The target is the FAD assembly factor SdhE from Alphaproteobacteria, a small protein that helps attach the flavin cofactor to succinate dehydrogenase. The site is an arginine-rich helix near its N-terminus, together with the loop that follows.

Target sequence: MDGLELRRKRAVYRALHRGTKELDLILGRYAEARVPLMEEAQLASFETVLAAQDPDVDLWIRKGDAPGELSAIVAEIRDFYRL

Starting binder, a 94-residue helical miniprotein: SRKARILAQMVDDLQAVTKQVTNFFKIGPQYLGAAQKAMDALAKEAAKMSPEVYRKITAILDKIDAELKANTPGSKKRAYRLIDDIWQIFDDLA

This is the structural model for those sequences.
Amino acid sequence: MDGLELRRKRAVYRALHRGTKELDLILGRYAEARVPLMEEAQLASFETVLAAQDPDVDLWIRKGDAPGELSAIVAEIRDFYRL
Amino acid sequence: SRKARILAQMVDDLQAVTKQVTNFFKIGPQYLGAAQKAMDALAKEAAKMSPEVYRKITAILDKIDAELKANTPGSKKRAYRLIDDIWQIFDDLA
């Protein structure tokens, strides 16, 4: 298994198991559908979202006001849900 | 390569561990045996990688087993954190 595929699988695991029911659902469904298709740069951005605190992620997804370096990946999550 | 194939199998084994741990907490403790069987499979595959990987993996698996047996209010979160520690070991191997 190459390192990028391992990182993809780990990202899906982390998205599904944050410990917050709503975020596990939101990030988990998105990750299962889209992370297998991600290349390095997009995956790194998603990994940064996964490392952020739950209140920040919740607001970014609800409001669309993520920091500049995360604005593209958060926009992709919001588009997946038609927000 | 041999190392890449062993790692791929360890990833599959970890996903099976995750499934049974999830069943344990979602459905009930009757899944303890299934989780232990999945953990044993991962340990056996880790041994093919190296003695060091075997020791690291089994130390974490023993902690997961202890959390399942204890089944306290915090055990689910700690078990998933321990599974994440195994993912980190895999990342270091890749």

The target helix presents Leu6, Arg7, Lys9, Arg10, Tyr13 and Arg14, and the loop runs from His17 to Thr20. The binder faces this surface with helices 1 and 4. All structures and binding effects described here come from prediction, and none has been measured. Each step tests one binder mutation against the incumbent, the best design so far.

## Step 1: Tyr80→Arg

Tyr80→Arg, in helix 4, is predicted to be strongly deleterious. Tyr80 packs against the target's His17 and makes a backbone hydrogen bond to its Tyr13. The arginine variant cannot be docked with confidence, so its contacts are unknown. Losing the ring and adding positive charge near a basic surface may both contribute.

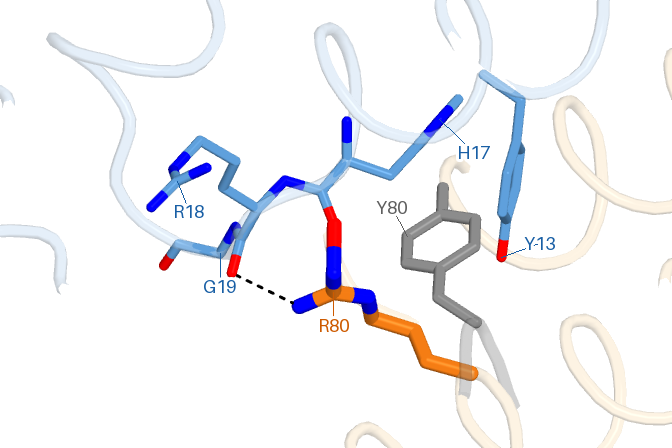
Tyr80→Arg near target Tyr13, His17, Arg18 and Gly19, with the old side chain gray, the new one orange and target residues blue. Here and below, any dashes link polar atoms that lie close in one sampled model; the text counts only contacts that most of the models share.

## Step 2: Gln15→Leu

Gln15→Leu, in helix 1, comes out behind in the prediction. The glutamine only grazes the target's Lys9, and leucine finds no lasting contact. A polar side chain may suit this edge of the interface better, though so faint a contact explains little.

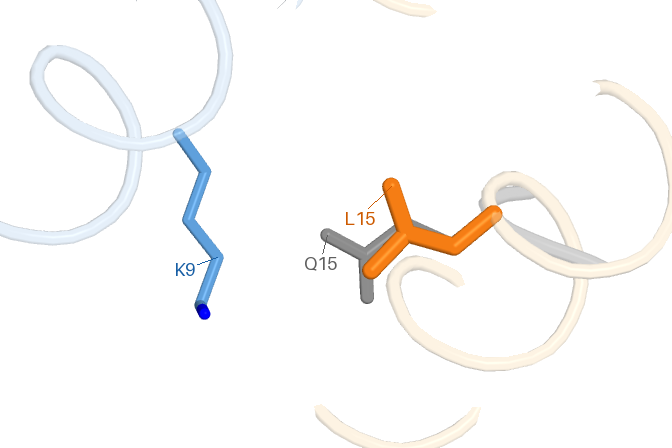
Gln15→Leu beside target Lys9.

## Step 3: Asp84→Phe

Asp84→Phe, in helix 4, is expected to enhance affinity and yields a new incumbent. Aspartate packs against the target's Arg14 and forms a salt bridge with it, whereas phenylalanine lies against Arg10, Tyr13 and Arg14. An aromatic ring can pack along arginine side chains, and this broader contact plausibly outweighs the ion pair.

Elsewhere, binder Thr18 gains contact with target His17, and binder Lys76 and Tyr80 reach target Gly19. A backbone hydrogen bond between binder Ala4 and target Met1 is lost.

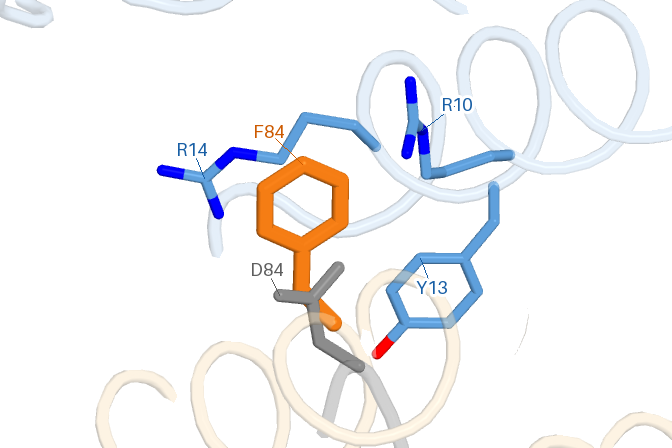
Asp84→Phe with target Arg10, Tyr13 and Arg14.

## Step 4: Gln30→Arg

Gln30→Arg, in helix 2, is predicted to be beneficial and is carried forward alongside Phe84. Neither side chain makes a persistent contact with the target, so the interface does not explain the gain. An effect within the binder itself is possible.

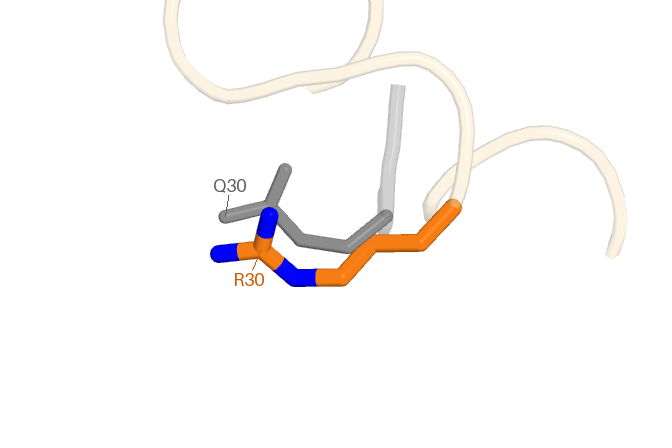
Gln30→Arg, with no target residue near enough to be drawn.

## Step 5: Thr18→Ile

With Thr18→Ile, in helix 1, the design falls far behind in the prediction. Threonine packs against both Tyr13 and His17 of the target, while isoleucine retains only Tyr13. Both side chains are β-branched, which suggests that the extra bulk or the missing hydroxyl is responsible.

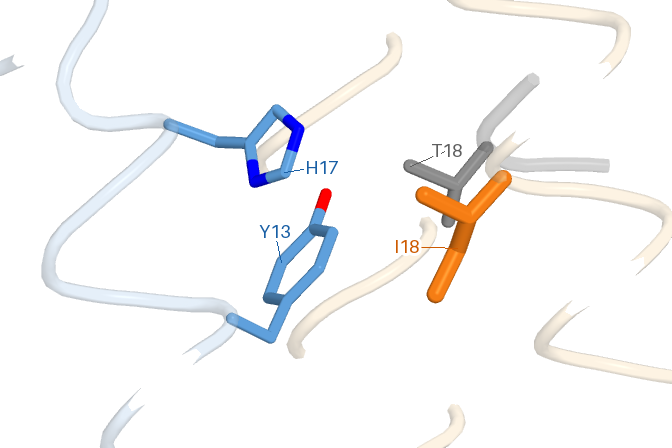
Thr18→Ile with target Tyr13 and His17.

## Step 6: Phe84→Asp

Phe84→Asp, which restores the starting residue, is expected to reduce affinity sharply. The salt bridge to target Arg14 returns, but the ring's packing on Arg10, Tyr13 and Arg14 disappears, as does the contact of binder Thr18 with target His17.

Binder Ala4 regains its hydrogen bond to target Met1, and binder Arg81 no longer sits close to the like-charged target Arg14, yet these changes do not compensate. The comparison again points to packing as the more valuable contribution at position 84.

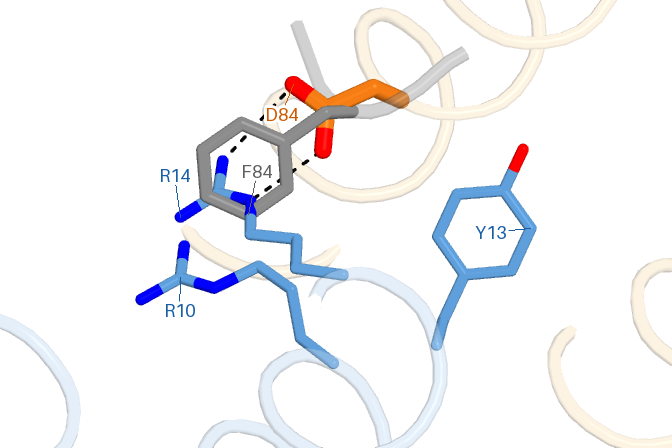
Phe84→Asp with target Arg10, Tyr13 and Arg14.

## Step 7: Asp91→Leu

Asp91→Leu, near the end of helix 4, comes out ahead in the prediction and joins Phe84 and Arg30 in the incumbent. Aspartate packs against the target's Arg10 and forms a salt bridge with it. Leucine touches Leu6, Arg7 and Arg10. A nonpolar residue appears to suit this spot better, perhaps because a carboxylate is costly to desolvate beside Leu6.

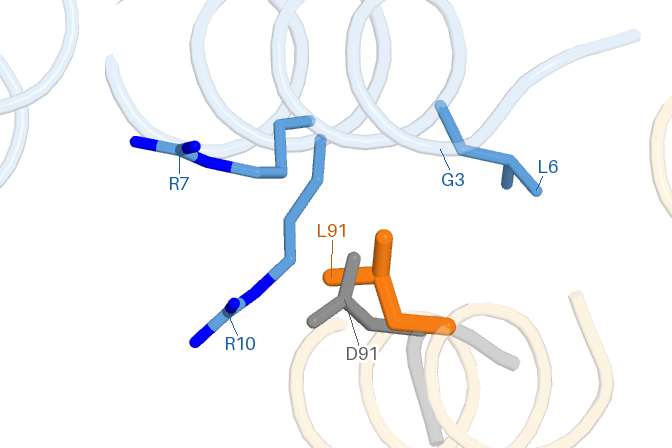
Asp91→Leu with target Gly3, Leu6, Arg7 and Arg10.

## Step 8: Tyr80→Asp

A large loss of affinity is expected from Tyr80→Asp. Aspartate keeps the backbone hydrogen bond to target Tyr13 and the contact with His17, but does not reach Gly19. Binder Lys76 and Lys77 also lose Gly19, and binder Thr18 loses His17. Since both charges fare badly at position 80, the tyrosine ring is probably what seats the binder against the target loop.

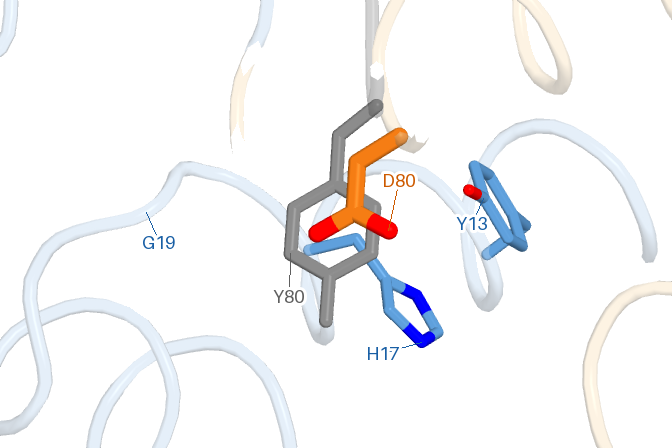
Tyr80→Asp with target Tyr13, His17 and Gly19.

## Step 9: Trp87→Tyr

Trp87→Tyr, in helix 4, is predicted to be markedly deleterious. Both residues pack against target Leu6, Lys9, Arg10 and Tyr13, so a change of partners does not account for the result. The larger indole probably covers this patch more completely than a single ring can.

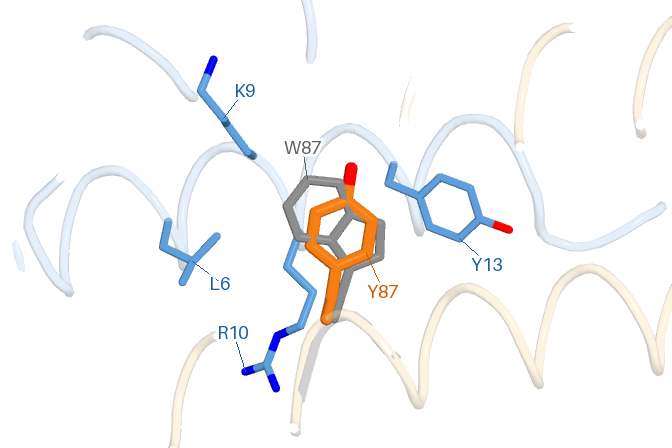
Trp87→Tyr with target Leu6, Lys9, Arg10 and Tyr13.

## Step 10: Phe90→Ile

Phe90→Ile, in helix 4, is predicted to be neutral, and the incumbent keeps Phe90. Phenylalanine only brushes the target's Leu6. Isoleucine packs against it, but binder Val11 loses its contact with target Met1. These changes may offset each other, and either hydrophobic residue seems acceptable.

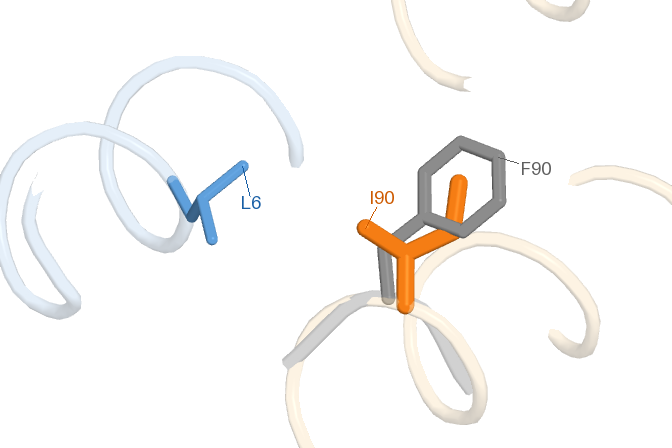
Phe90→Ile beside target Leu6.

## Step 11: Ile83→Ser

Ile83→Ser, in helix 4, comes out far behind in the prediction. Serine still touches the target's Tyr13, as isoleucine does, but offers much less nonpolar surface to the ring. The likely cost is looser packing against Tyr13, and possibly a less stable binder helix.

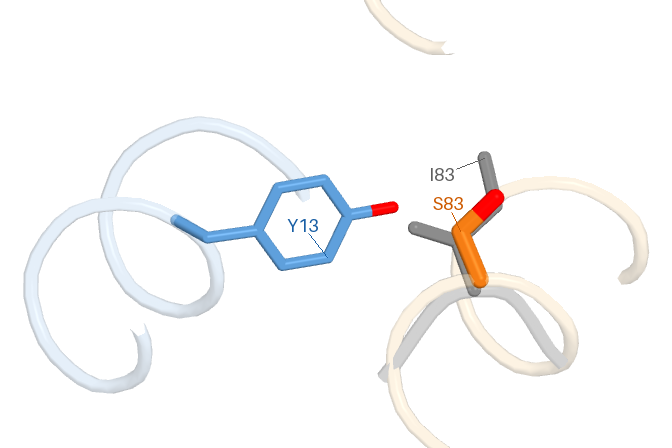
Ile83→Ser beside target Tyr13.

## Step 12: Leu91→Ala

Leu91→Ala leaves predicted affinity essentially unchanged, so Leu91 stays. Where leucine packs on target Leu6, Arg7 and Arg10, alanine only skims Leu6 and Arg10, and binder Leu7 gains contact with target Leu6. That new contact may compensate. The result also suggests that the gain in step 7 owes more to removing aspartate than to adding bulk.

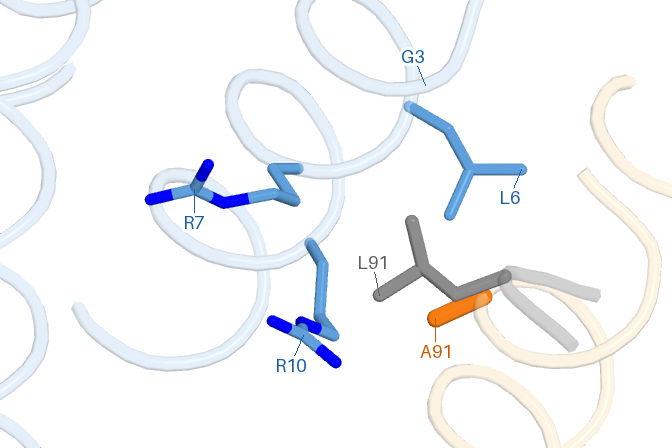
Leu91→Ala with target Gly3, Leu6, Arg7 and Arg10.

## Step 13: Val11→Gln

Val11→Gln, in helix 1, is expected to reduce affinity substantially. Valine packs against the target's Met1. Glutamine instead contacts Leu6 and forms a hydrogen bond to Lys9. That bond apparently does not repay the cost of placing a longer, polar side chain among nonpolar neighbors.

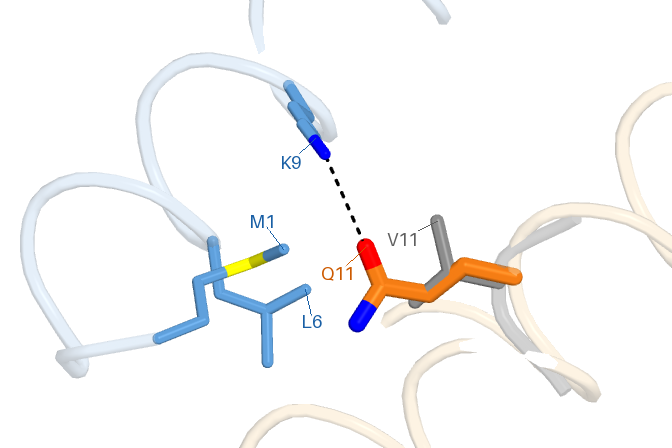
Val11→Gln with target Met1, Leu6 and Lys9.

## Step 14: Leu91→Met

The prediction is neutral for Leu91→Met, and leucine is retained. Methionine packs on the same target residues, Leu6, Arg7 and Arg10. The close approach of binder Arg81 to target Arg14 disappears, with no evident benefit. Position 91 thus seems to accept nonpolar side chains of varied size.

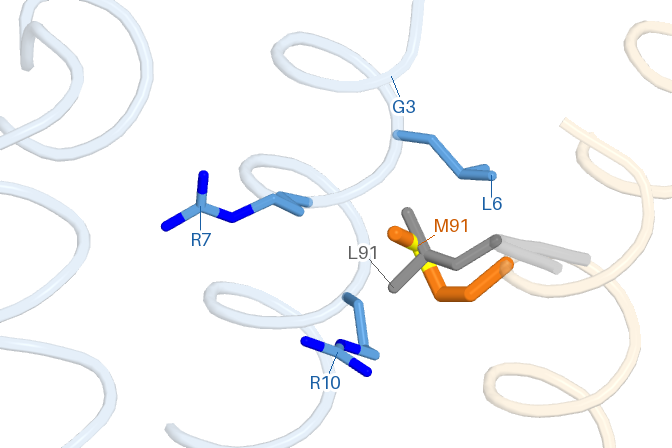
Leu91→Met with target Gly3, Leu6, Arg7 and Arg10.

## Step 15: Lys77→Arg

Lys77→Arg, in helix 4, comes out level with the incumbent in the prediction and is not adopted. Both residues form a salt bridge with the target's Asp54. Arginine trades packing on target Gly19 for a hydrogen bond to the backbone of Arg18. The preserved charge pair may explain why the exchange matters so little.

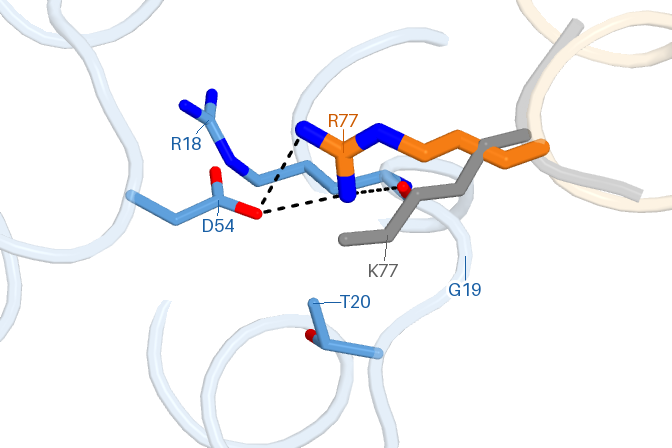
Lys77→Arg with target Arg18, Gly19, Thr20 and Asp54.

## Step 16: Trp87→Asn

Trp87→Asn is predicted to be severely deleterious. Tryptophan spans target Leu6, Lys9, Arg10 and Tyr13, whereas the asparagine variant yields no reliable binding geometry. Together with the tyrosine result, this suggests that the patch needs the full surface of the indole.

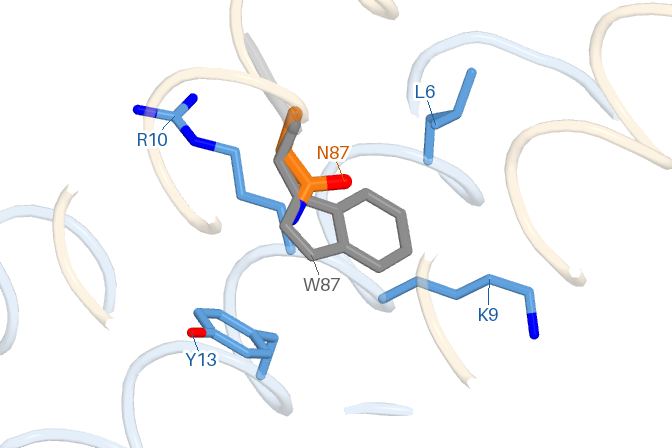
Trp87→Asn, overlaid on the earlier design's pose, with target Leu6, Lys9, Arg10 and Tyr13.

## Final design

The best design is the incumbent from step 7, carrying Gln30→Arg, Asp84→Phe and Asp91→Leu. It comes out far ahead of the starting binder in the prediction, and its interface is modelled with confidence.

Final sequence: SRKARILAQMVDDLQAVTKQVTNFFKIGPRYLGAAQKAMDALAKEAAKMSPEVYRKITAILDKIDAELKANTPGSKKRAYRLIFDIWQIFLDLA

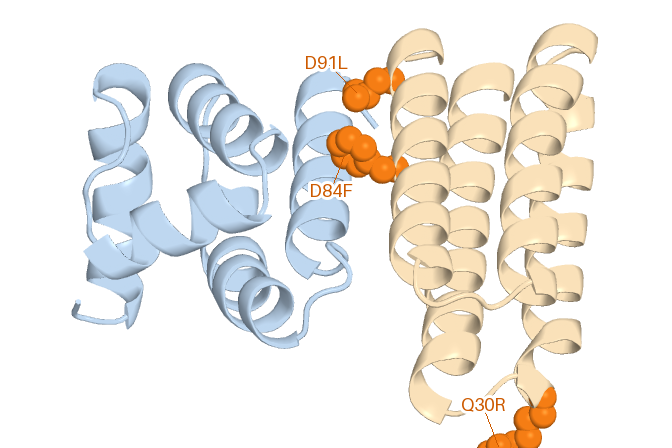
The whole final complex, with the target pale blue, the binder pale orange and side chains that differ from the start as orange spheres.

## What the target wants from a binder

The predictions favor aromatic and nonpolar packing along the target's basic helix. On binder helix 4, they call for tryptophan at 87 across target Leu6, Lys9, Arg10 and Tyr13, and phenylalanine at 84 against Arg10, Tyr13 and Arg14. They also favor isoleucine at 83 on target Tyr13 and tyrosine at 80 against His17 and Gly19. On helix 1, compact Val11 and Thr18 are preferred.

Other binder positions allow more choice. Leucine, methionine and alanine are comparable at 91, as are phenylalanine and isoleucine at 90. Either lysine or arginine at 77 pairs with target Asp54. Arg30 is favored for reasons the contacts do not reveal.

The predictions argue against aspartate at binder positions 84 and 91, despite the salt bridges it forms with the target's arginines. Also disfavored are a charged residue at 80, a smaller one at 87, serine at 83, glutamine at 11, isoleucine at 18 and leucine at 15.